# Substitutions in a nanobody designed against a PTS fructose transporter subunit IIB

Target, PTS fructose transporter subunit IIB from Fannyhessea vaginae: MKILGITACTAGVAHTYMAQDAIIQEAKRRGFDVKVETQGMMGIENEIESEDLEGAQLLIVAADIGVENMDRFTDIPTYECGTNDVIAHITDIFDAALKLVN

Starting binder, a 118-residue nanobody: QVQLQESGGGLVQPGGSLRLSCIASGRTSGIDAVGWFRQVPGKERTFVSGIDLINDRTYYVNSVKGRFTISRDRAKNTVYLQMNSLKPEDTAVYYCAAEDLRLASAYWGQGTQVTVSS

Computed backbone of the complex, before any changes:
């Protein structure tokens, strides 16, 4: 299974990257392929490109602010939460998000 | 206002160790996370490690797992980065950053140079 993620927080420094790592590590623990874009103080990093959308079955958005360029993801099931949700409750977040996939 | 001061950088041989400190002063009670970042001249600043100060969970990029350990001393308002088994590719300016989600605020230190060279 291939998972995409986007993380963003209000200041765009610590929580953005901690949320990114949490999503990546849980996806790897479950044996999923994963790519997580950050939208932080340094701008968009590790950007999800059109090639990355191929075969992707789920998008997790862990954001405390509005996320840019969401029109890329009109055809993928999307689970939205805050950065602290994935930092503190990553297993529960994944279980809930996976219910959106067939 | 929060001020951060890094210390502990320096010149070390490959395989050596350093411990970085990030000392916070001022209105620190609202800080809920601290991260370490590093920057090589001409490249973007990248995340190295972070600690959630509410639950003490720690986070690491893959390239430093098993070699670096982030920790904190609550009484001293200090976050540490223990760096073991240092490699030349760890050479960078290291910055600590603190985040207060309630105030939507971030604070950065001025950086400390780490140089790993034979």
């Amino acid at each position: 299974m291939k998972i995409l993620g986007i993380t963003a927080c209000t200041a765009g420094v610590a929580h953005t990257y901690m949320a990114q790592d949490a999503i990546i590590q849980e996806a790897k623990r479950r044996g999923f392929d994963v790519k997580v874009e950050t939208q932080g103080m340094m701008g968009i990093e590790n950007e999800i490109e059109s090639e990355d959308l191929e075969g992707a079955q789920l998008l997790i958005v862990a954001a405390d602010i509005g996320v840019e360029n969401m029109d890329r993801f009109t055809d993928i099931p999307t689970y939205e939460c805050g950065t602290n949700d994935v930092i503190a409750h990553i297993t529960d977040i994944f279980d809930a998000a996976l219910k959106l996939v067939n | 206002q929060v001020q951060l001061q890094e210390s502990g950088g320096g010149l070390v041989q490959p395989g050596g160790s350093l411990r970085l400190s990030c000392i916070a002063s001022g209105r620190t009670s609202g800080i809920d996370a601290v991260g370490w970042f590093r920057q090589v001249p001409g490249k973007e600043r990248t995340f190295v490690s972070g600690i959630d100060l509410i639950n003490d969970r720690t986070y690491y990029v893959n390239s430093v797992k098993g070699r670096f350990t982030i920790s904190r001393d609550r009484a001293k308002n200090t976050v540490y980065l223990q760096m073991n088994s240092l490699k030349p590719e760890d050479t960078a300016v290291y910055y600590c950053a603190a985040e207060d989600l309630r105030l939507a605020s971030a604070y950065w230190g001025q950086g400390t140079q780490v140089t790993v060279s034979s």

The site on the target comprised the Thr10–Val13 loop, the following helix bearing Ala14, His15, Tyr17, Met18 and Asp21, and neighbouring patches at Met42 and Ile87–Ala88. The binder's CDR3 met the loop and the start of the helix, its CDR2 reached Ile87 and Ala88, and its framework covered Val13, Tyr17 and Met42.

All structures and binding outcomes were computed, not measured. Numbering is sequential along each chain, and every substitution was made in the binder.

## 1. Positions 99 and 106

Model output for glutamate 99 to tyrosine with alanine 106 to tyrosine, both in CDR3, indicated greatly impaired binding relative to the starting design. Glu99 had hydrogen-bonded to target Ala14 and His15, and Ala106 had rested on target Val13. No reliable complex emerged, perhaps because the rings crowded this loop.

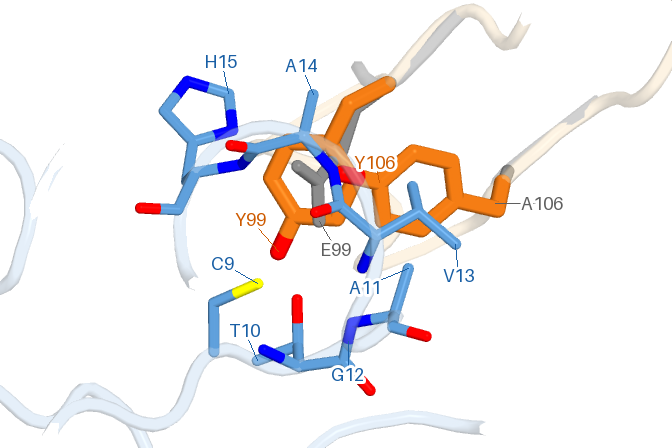
Tyrosines 99 and 106 overlaid on the earlier pose near target Cys9–His15, with old side chains gray, new ones orange and target residues blue. Each close-up shows one of several predicted models, with close polar atoms joined by dashes; the text counts only contacts that most of the models share.

## 2. Positions 59, 99 and 106

Swapping tyrosine 59 to phenylalanine, glutamate 99 to aspartate and alanine 106 to asparagine was predicted to give a much stronger binder, which became the running best. The shorter Asp99 kept the hydrogen bonds to target Ala14 and His15 and added one to the Val13 backbone, plausibly because a carboxylate suits the free amides where a helix begins. Asn106 bonded to the target backbone at Thr10 and Ala11. In CDR2, Phe59 lost the hydroxyl's bond to target Ile87 but added contact with Ala22. Individual contributions were not resolved.

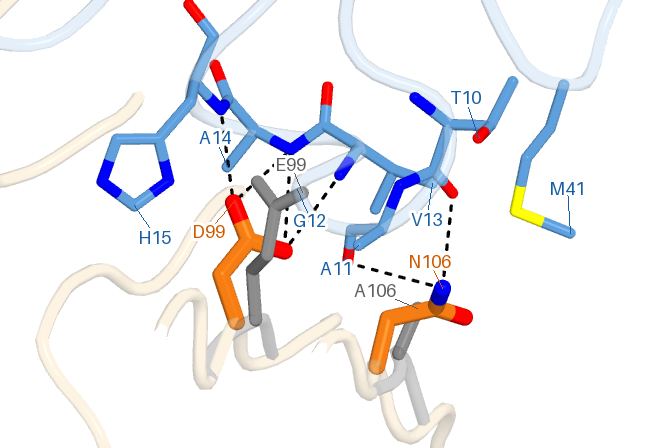
Glutamate 99 to aspartate and alanine 106 to asparagine, with target Thr10–His15.

## 3. Positions 59, 104 and 106

The variant combining phenylalanine 59 to tyrosine, alanine 104 to glycine and asparagine 106 to alanine was predicted to bind far worse than the running best. Tyr59 regained its bond to target Ile87, and position 104 remained peripheral. Ala106 kept only a backbone-to-backbone bond with target Ala11, so losing the side-chain amide may have contributed.

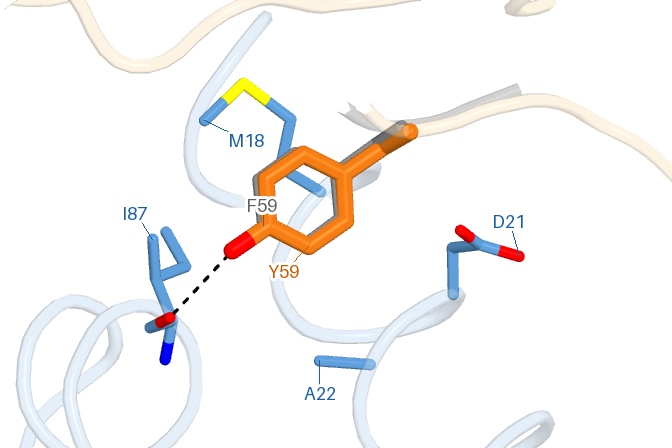
Phenylalanine 59 to tyrosine, with target Met18, Asp21, Ala22 and Ile87.

## 4. Positions 50 and 105

Modeling suggested that, with glycine 50 to tyrosine and serine 105 to alanine, the binder lost much of its affinity. The original residues had only grazed target Met18 and Ala11, respectively. No dependable pose was found, possibly because CDR2 position 50 lacked room for a ring.

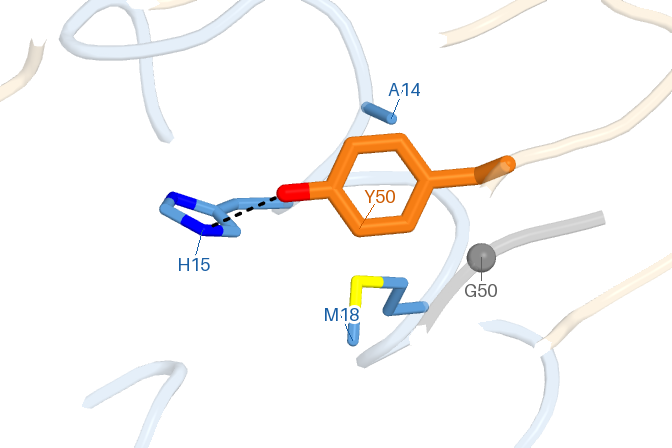
Glycine 50 to tyrosine, with target Ala14, His15 and Met18.

## 5. Positions 32, 57 and 105

As a result of aspartate 32 to isoleucine, arginine 57 to lysine and serine 105 to glycine, predicted affinity fell sharply. Of these residues, only Arg57 had been firmly engaged, bonding to the backbone of target Ile87 and Ala88. Lysine offers fewer hydrogen-bond donors, but with no convincing complex the cause stayed uncertain.

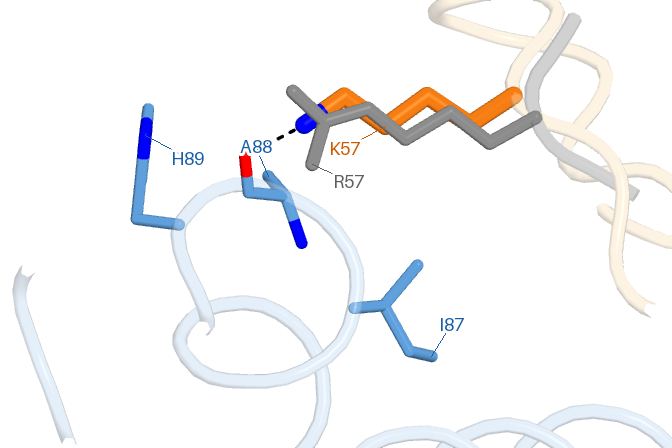
Arginine 57 to lysine, with target Ile87, Ala88 and His89.

## 6. Positions 33, 59 and 99

Together, alanine 33 to valine, phenylalanine 59 to tryptophan and aspartate 99 to alanine strongly disfavored modeled binding. The variant could not be placed with confidence. It enlarged two residues lying against target Met18 and removed the carboxylate beside Val13–His15, and either crowding or lost bonding could have mattered.

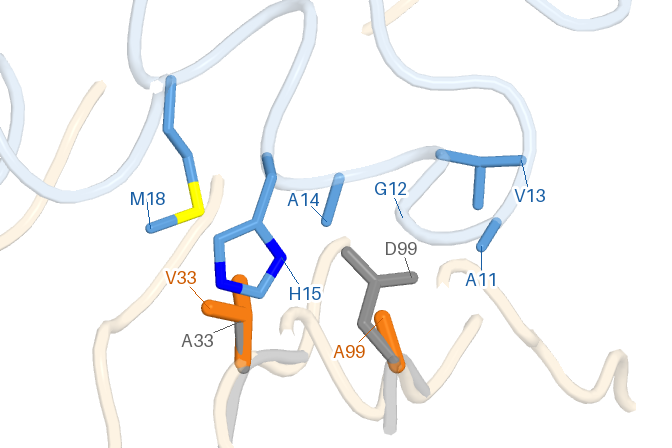
Aspartate 99 to alanine and alanine 33 to valine, overlaid on the earlier pose near target Ala11–His15 and Met18.

## 7. Position 59

Model output for phenylalanine 59 to isoleucine showed impaired binding. Isoleucine still touched target Met18 and Asp21 but no longer reached Ala22 or Ile87, and binder Asp52 also lost Ile87. Hydrophobicity alone seemed insufficient, with the ring's reach needed to span both target helices.

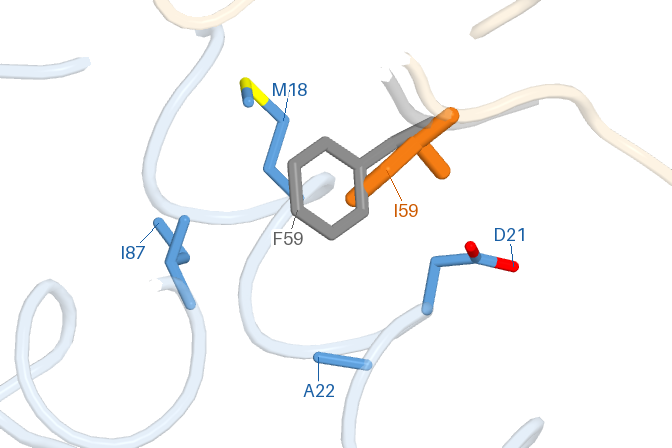
Phenylalanine 59 to isoleucine, with target Met18, Asp21, Ala22 and Ile87.

## 8. Position 101

Changing leucine 101 to glutamate in CDR3 was expected to leave a weaker binder. Leucine had lain against target Ala11 and His15. Glutamate formed hydrogen bonds to target Thr10, Ala11 and His15 but approached the like-charged Asp64, while binder Asp99 lost its bond to Val13. Repulsion and the cost of burying a charge probably outweighed the new bonds.

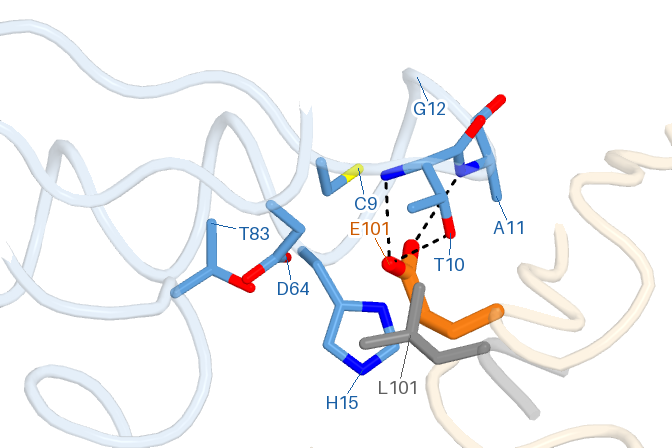
Leucine 101 to glutamate, with target Cys9–Gly12, His15 and Asp64.

## 9. Positions 99 and 106

The variant carrying aspartate 99 to alanine and asparagine 106 to valine bound far worse in the model, with no trustworthy pose. Neither new side chain could form hydrogen bonds, so both polar anchors on the target's Thr10–His15 backbone were presumably lost together.

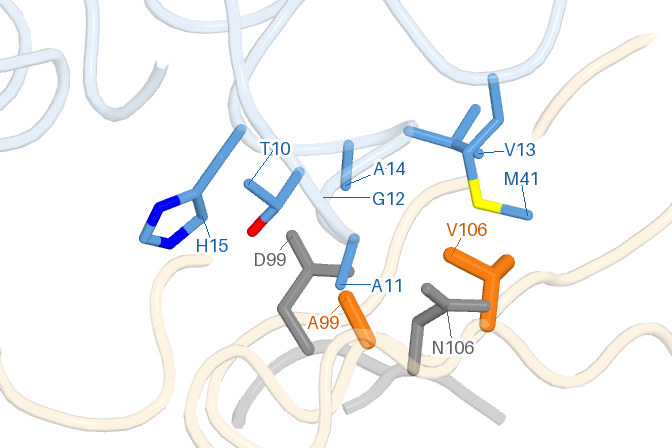
Aspartate 99 to alanine and asparagine 106 to valine, with target Thr10–His15.

## 10. Positions 57, 59 and 105

Modeling suggested a large loss of affinity upon arginine 57 to tryptophan, phenylalanine 59 to tryptophan and serine 105 to threonine. Trp57 lay against target Ile87 and Ala88 without arginine's backbone bonds. Trp59 bonded to target Asp21 but left Ile87, and Thr105 stayed marginal. Binder Ala33, Asp52 and Asp99 also shed contacts, suggesting that the bulky rings unsettled the fit.

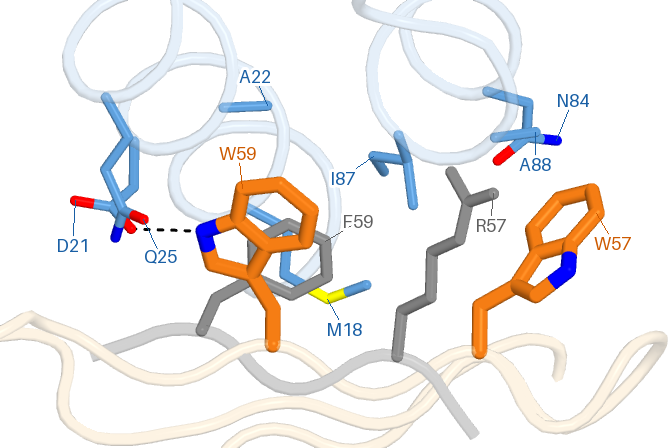
Tryptophans replacing phenylalanine 59 and arginine 57, with target Met18, Asp21, Ile87 and Ala88.

## 11. Positions 52 and 59

With aspartate 52 to isoleucine and phenylalanine 59 to asparagine, much of the computed affinity was lost. Both original CDR2 residues had contacted target Ile87. No credible complex was obtained, though a small polar amide seemed a poor replacement for a ring covering mostly nonpolar surface.

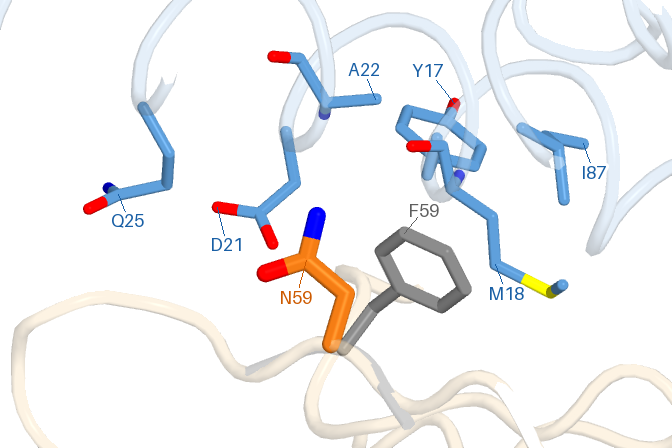
Phenylalanine 59 to asparagine, overlaid on the earlier pose near target Met18, Asp21, Ala22 and Ile87.

## 12. Positions 59 and 99

Phenylalanine 59 to serine with aspartate 99 to glutamine was predicted to disfavor binding strongly. Ser59 bonded to target Asp21 but gave up Ala22 and Ile87. Gln99 kept bonds to target Ala14 and His15 but lost Gly12 and Val13. Binder Ala33 and Phe47 also left target Met18, and the new contacts elsewhere apparently did not compensate.

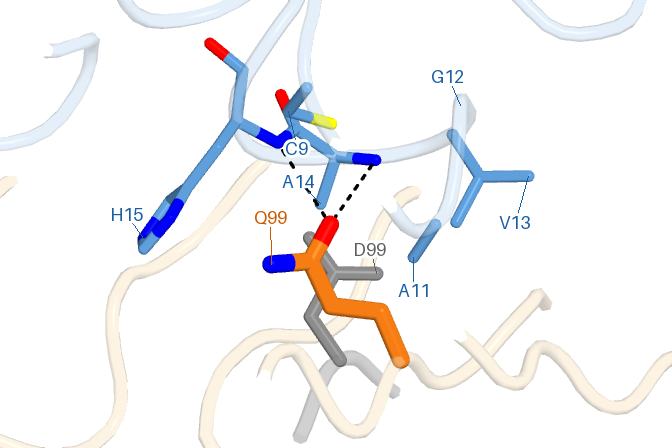
Aspartate 99 to glutamine, with target Cys9 and Ala11–His15.

## 13. Position 99

Model output for aspartate 99 to serine showed essentially unaltered binding, and Asp99 was retained. Serine only brushed target Gly12–His15, without aspartate's hydrogen bonds. Binder Asp32 gained a bond to target His15, and Phe37 and Ala104 gained contacts, which may have compensated. The carboxylate thus appeared dispensable in this setting.

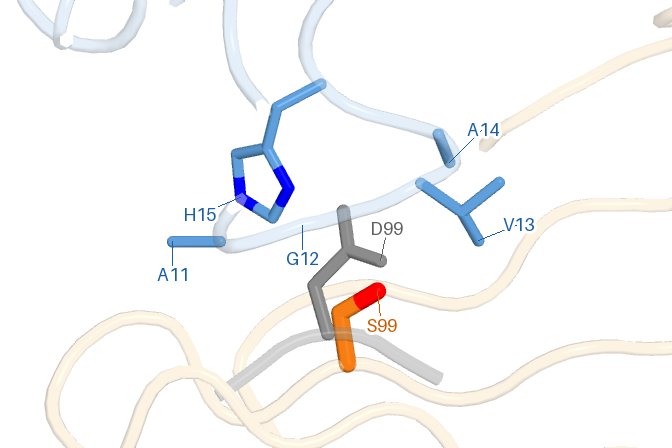
Aspartate 99 to serine, with target Ala11–His15.

## 14. Position 101

Replacing leucine 101 with methionine was predicted to yield a stronger binder, which became the running best. Methionine kept the contacts with target Ala11 and His15 and extended to Cys9 and Asp64. Its flexible chain probably filled this recess without the repulsion that glutamate had introduced.

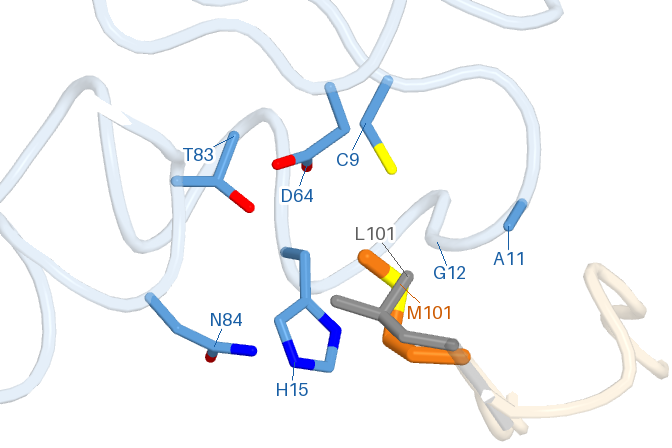
Leucine 101 to methionine, with target Cys9, Ala11, His15 and Asp64.

## 15. Position 35

The glycine 35 to tryptophan variant was computed to bind far worse than the running best. This CDR1 glycine had scarcely touched target Ala14, and no reliable pose survived its replacement. The sparse contact probably reflected the absence of a side chain rather than room for a large one.

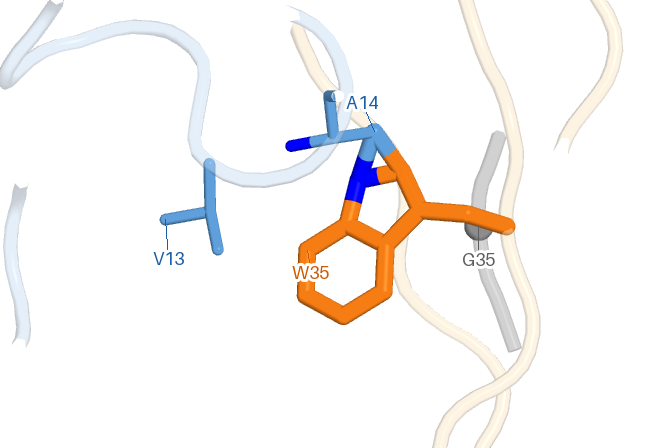
Glycine 35 to tryptophan, with target Val13 and Ala14.

## 16. Positions 34, 59 and 105

Modeling suggested that valine 34 to methionine, phenylalanine 59 to tyrosine and serine 105 to glutamate together cost much of the affinity. Positions 34 and 105 stayed marginal, and Tyr59 added its bond to target Ile87. Binder Lys65 gained a salt bridge with target Asp21, while Phe47 lost Met18. These modest changes did not explain so large a decline.

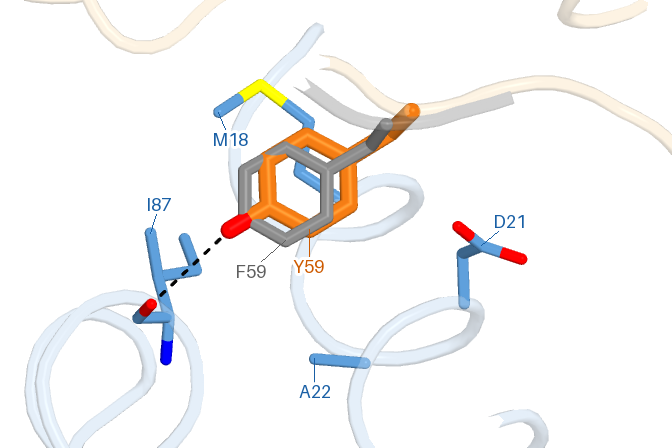
Phenylalanine 59 to tyrosine, with target Met18, Asp21, Ala22 and Ile87.

## 17. Positions 34 and 50

Following valine 34 to leucine and glycine 50 to asparagine, predicted affinity dropped steeply, and no pose was dependable. The original residues had only skimmed target Ala14 and Met18, respectively. As in variant 4, a side chain at position 50 may have caused crowding, although neither variant isolated it.

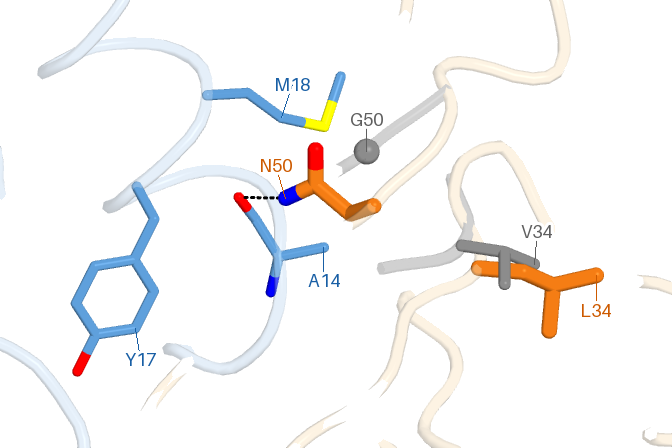
Glycine 50 to asparagine and valine 34 to leucine, with target Ala14, Tyr17 and Met18.

## 18. Positions 100 and 106

Aspartate 100 to asparagine with asparagine 106 to glutamine, both in CDR3, favored modeled binding and gave a new running best. Gln106 preserved the bonds to the target's Thr10 and Ala11 backbone and added packing on Ala11 and Gly12. Position 100, previously without steady contact, lost its charge and just reached target Ala11, as did binder Ala104 and the Ser105 backbone more firmly. Binder Lys65 traded its bond to target Gln25 for a salt bridge with Asp21. The loop appeared more closely enclosed, but neither substitution could be credited alone.

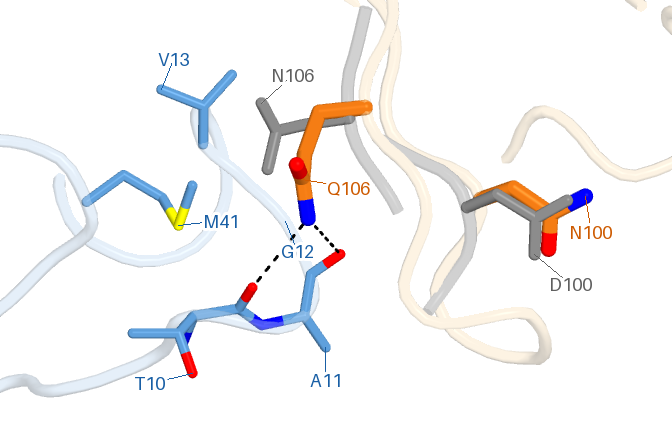
Asparagine 106 to glutamine and aspartate 100 to asparagine, with target Thr10–Val13 and Met41.

## The resulting design and the target's preferences

Variant 18 was best overall, with a confidently modeled interface and far stronger predicted binding than the starting design. It carried Phe59, Asp99, Asn100, Met101 and Gln106.

Final sequence: QVQLQESGGGLVQPGGSLRLSCIASGRTSGIDAVGWFRQVPGKERTFVSGIDLINDRTFYVNSVKGRFTISRDRAKNTVYLQMNSLKPEDTAVYYCAADNMRLASQYWGQGTQVTVSS

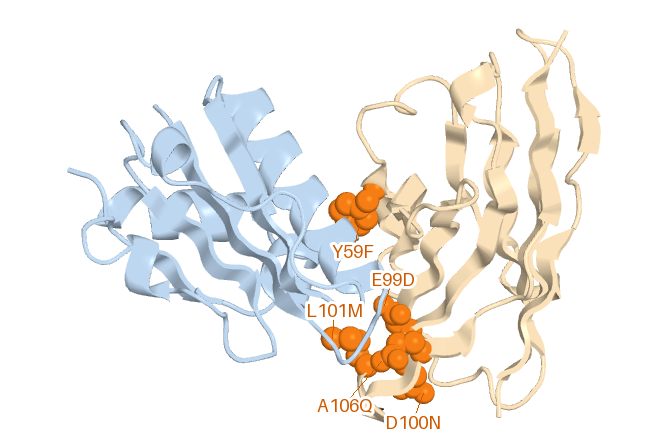
The final complex, with the target pale blue, the binder pale orange and side chains differing from the start as orange spheres.

The predictions favored a binder that met the target's Thr10–His15 backbone with polar CDR3 side chains: an amide at 106 and a compact residue at 99, where aspartate and serine performed similarly. At 101 they favored flexible, uncharged methionine reaching toward target Cys9. Phenylalanine suited position 59, bridging target Met18, Ala22 and Ile87, beside Arg57 bonding to the Ala88 backbone. Framework Phe37, Arg45, Phe47 and Trp108, never varied, covered target Val13, Tyr17, Met18 and Met42.

The predictions disfavored a negative charge near target Asp64, isoleucine at 59 and tryptophan at 35. On weaker evidence from combined substitutions, they also disfavored replacing Gly50 or Arg57, placing tryptophan or small polar residues at 59, and making 99 and 106 both aromatic or both nonpolar. Additional hydrogen bonds did not by themselves ensure better predicted binding.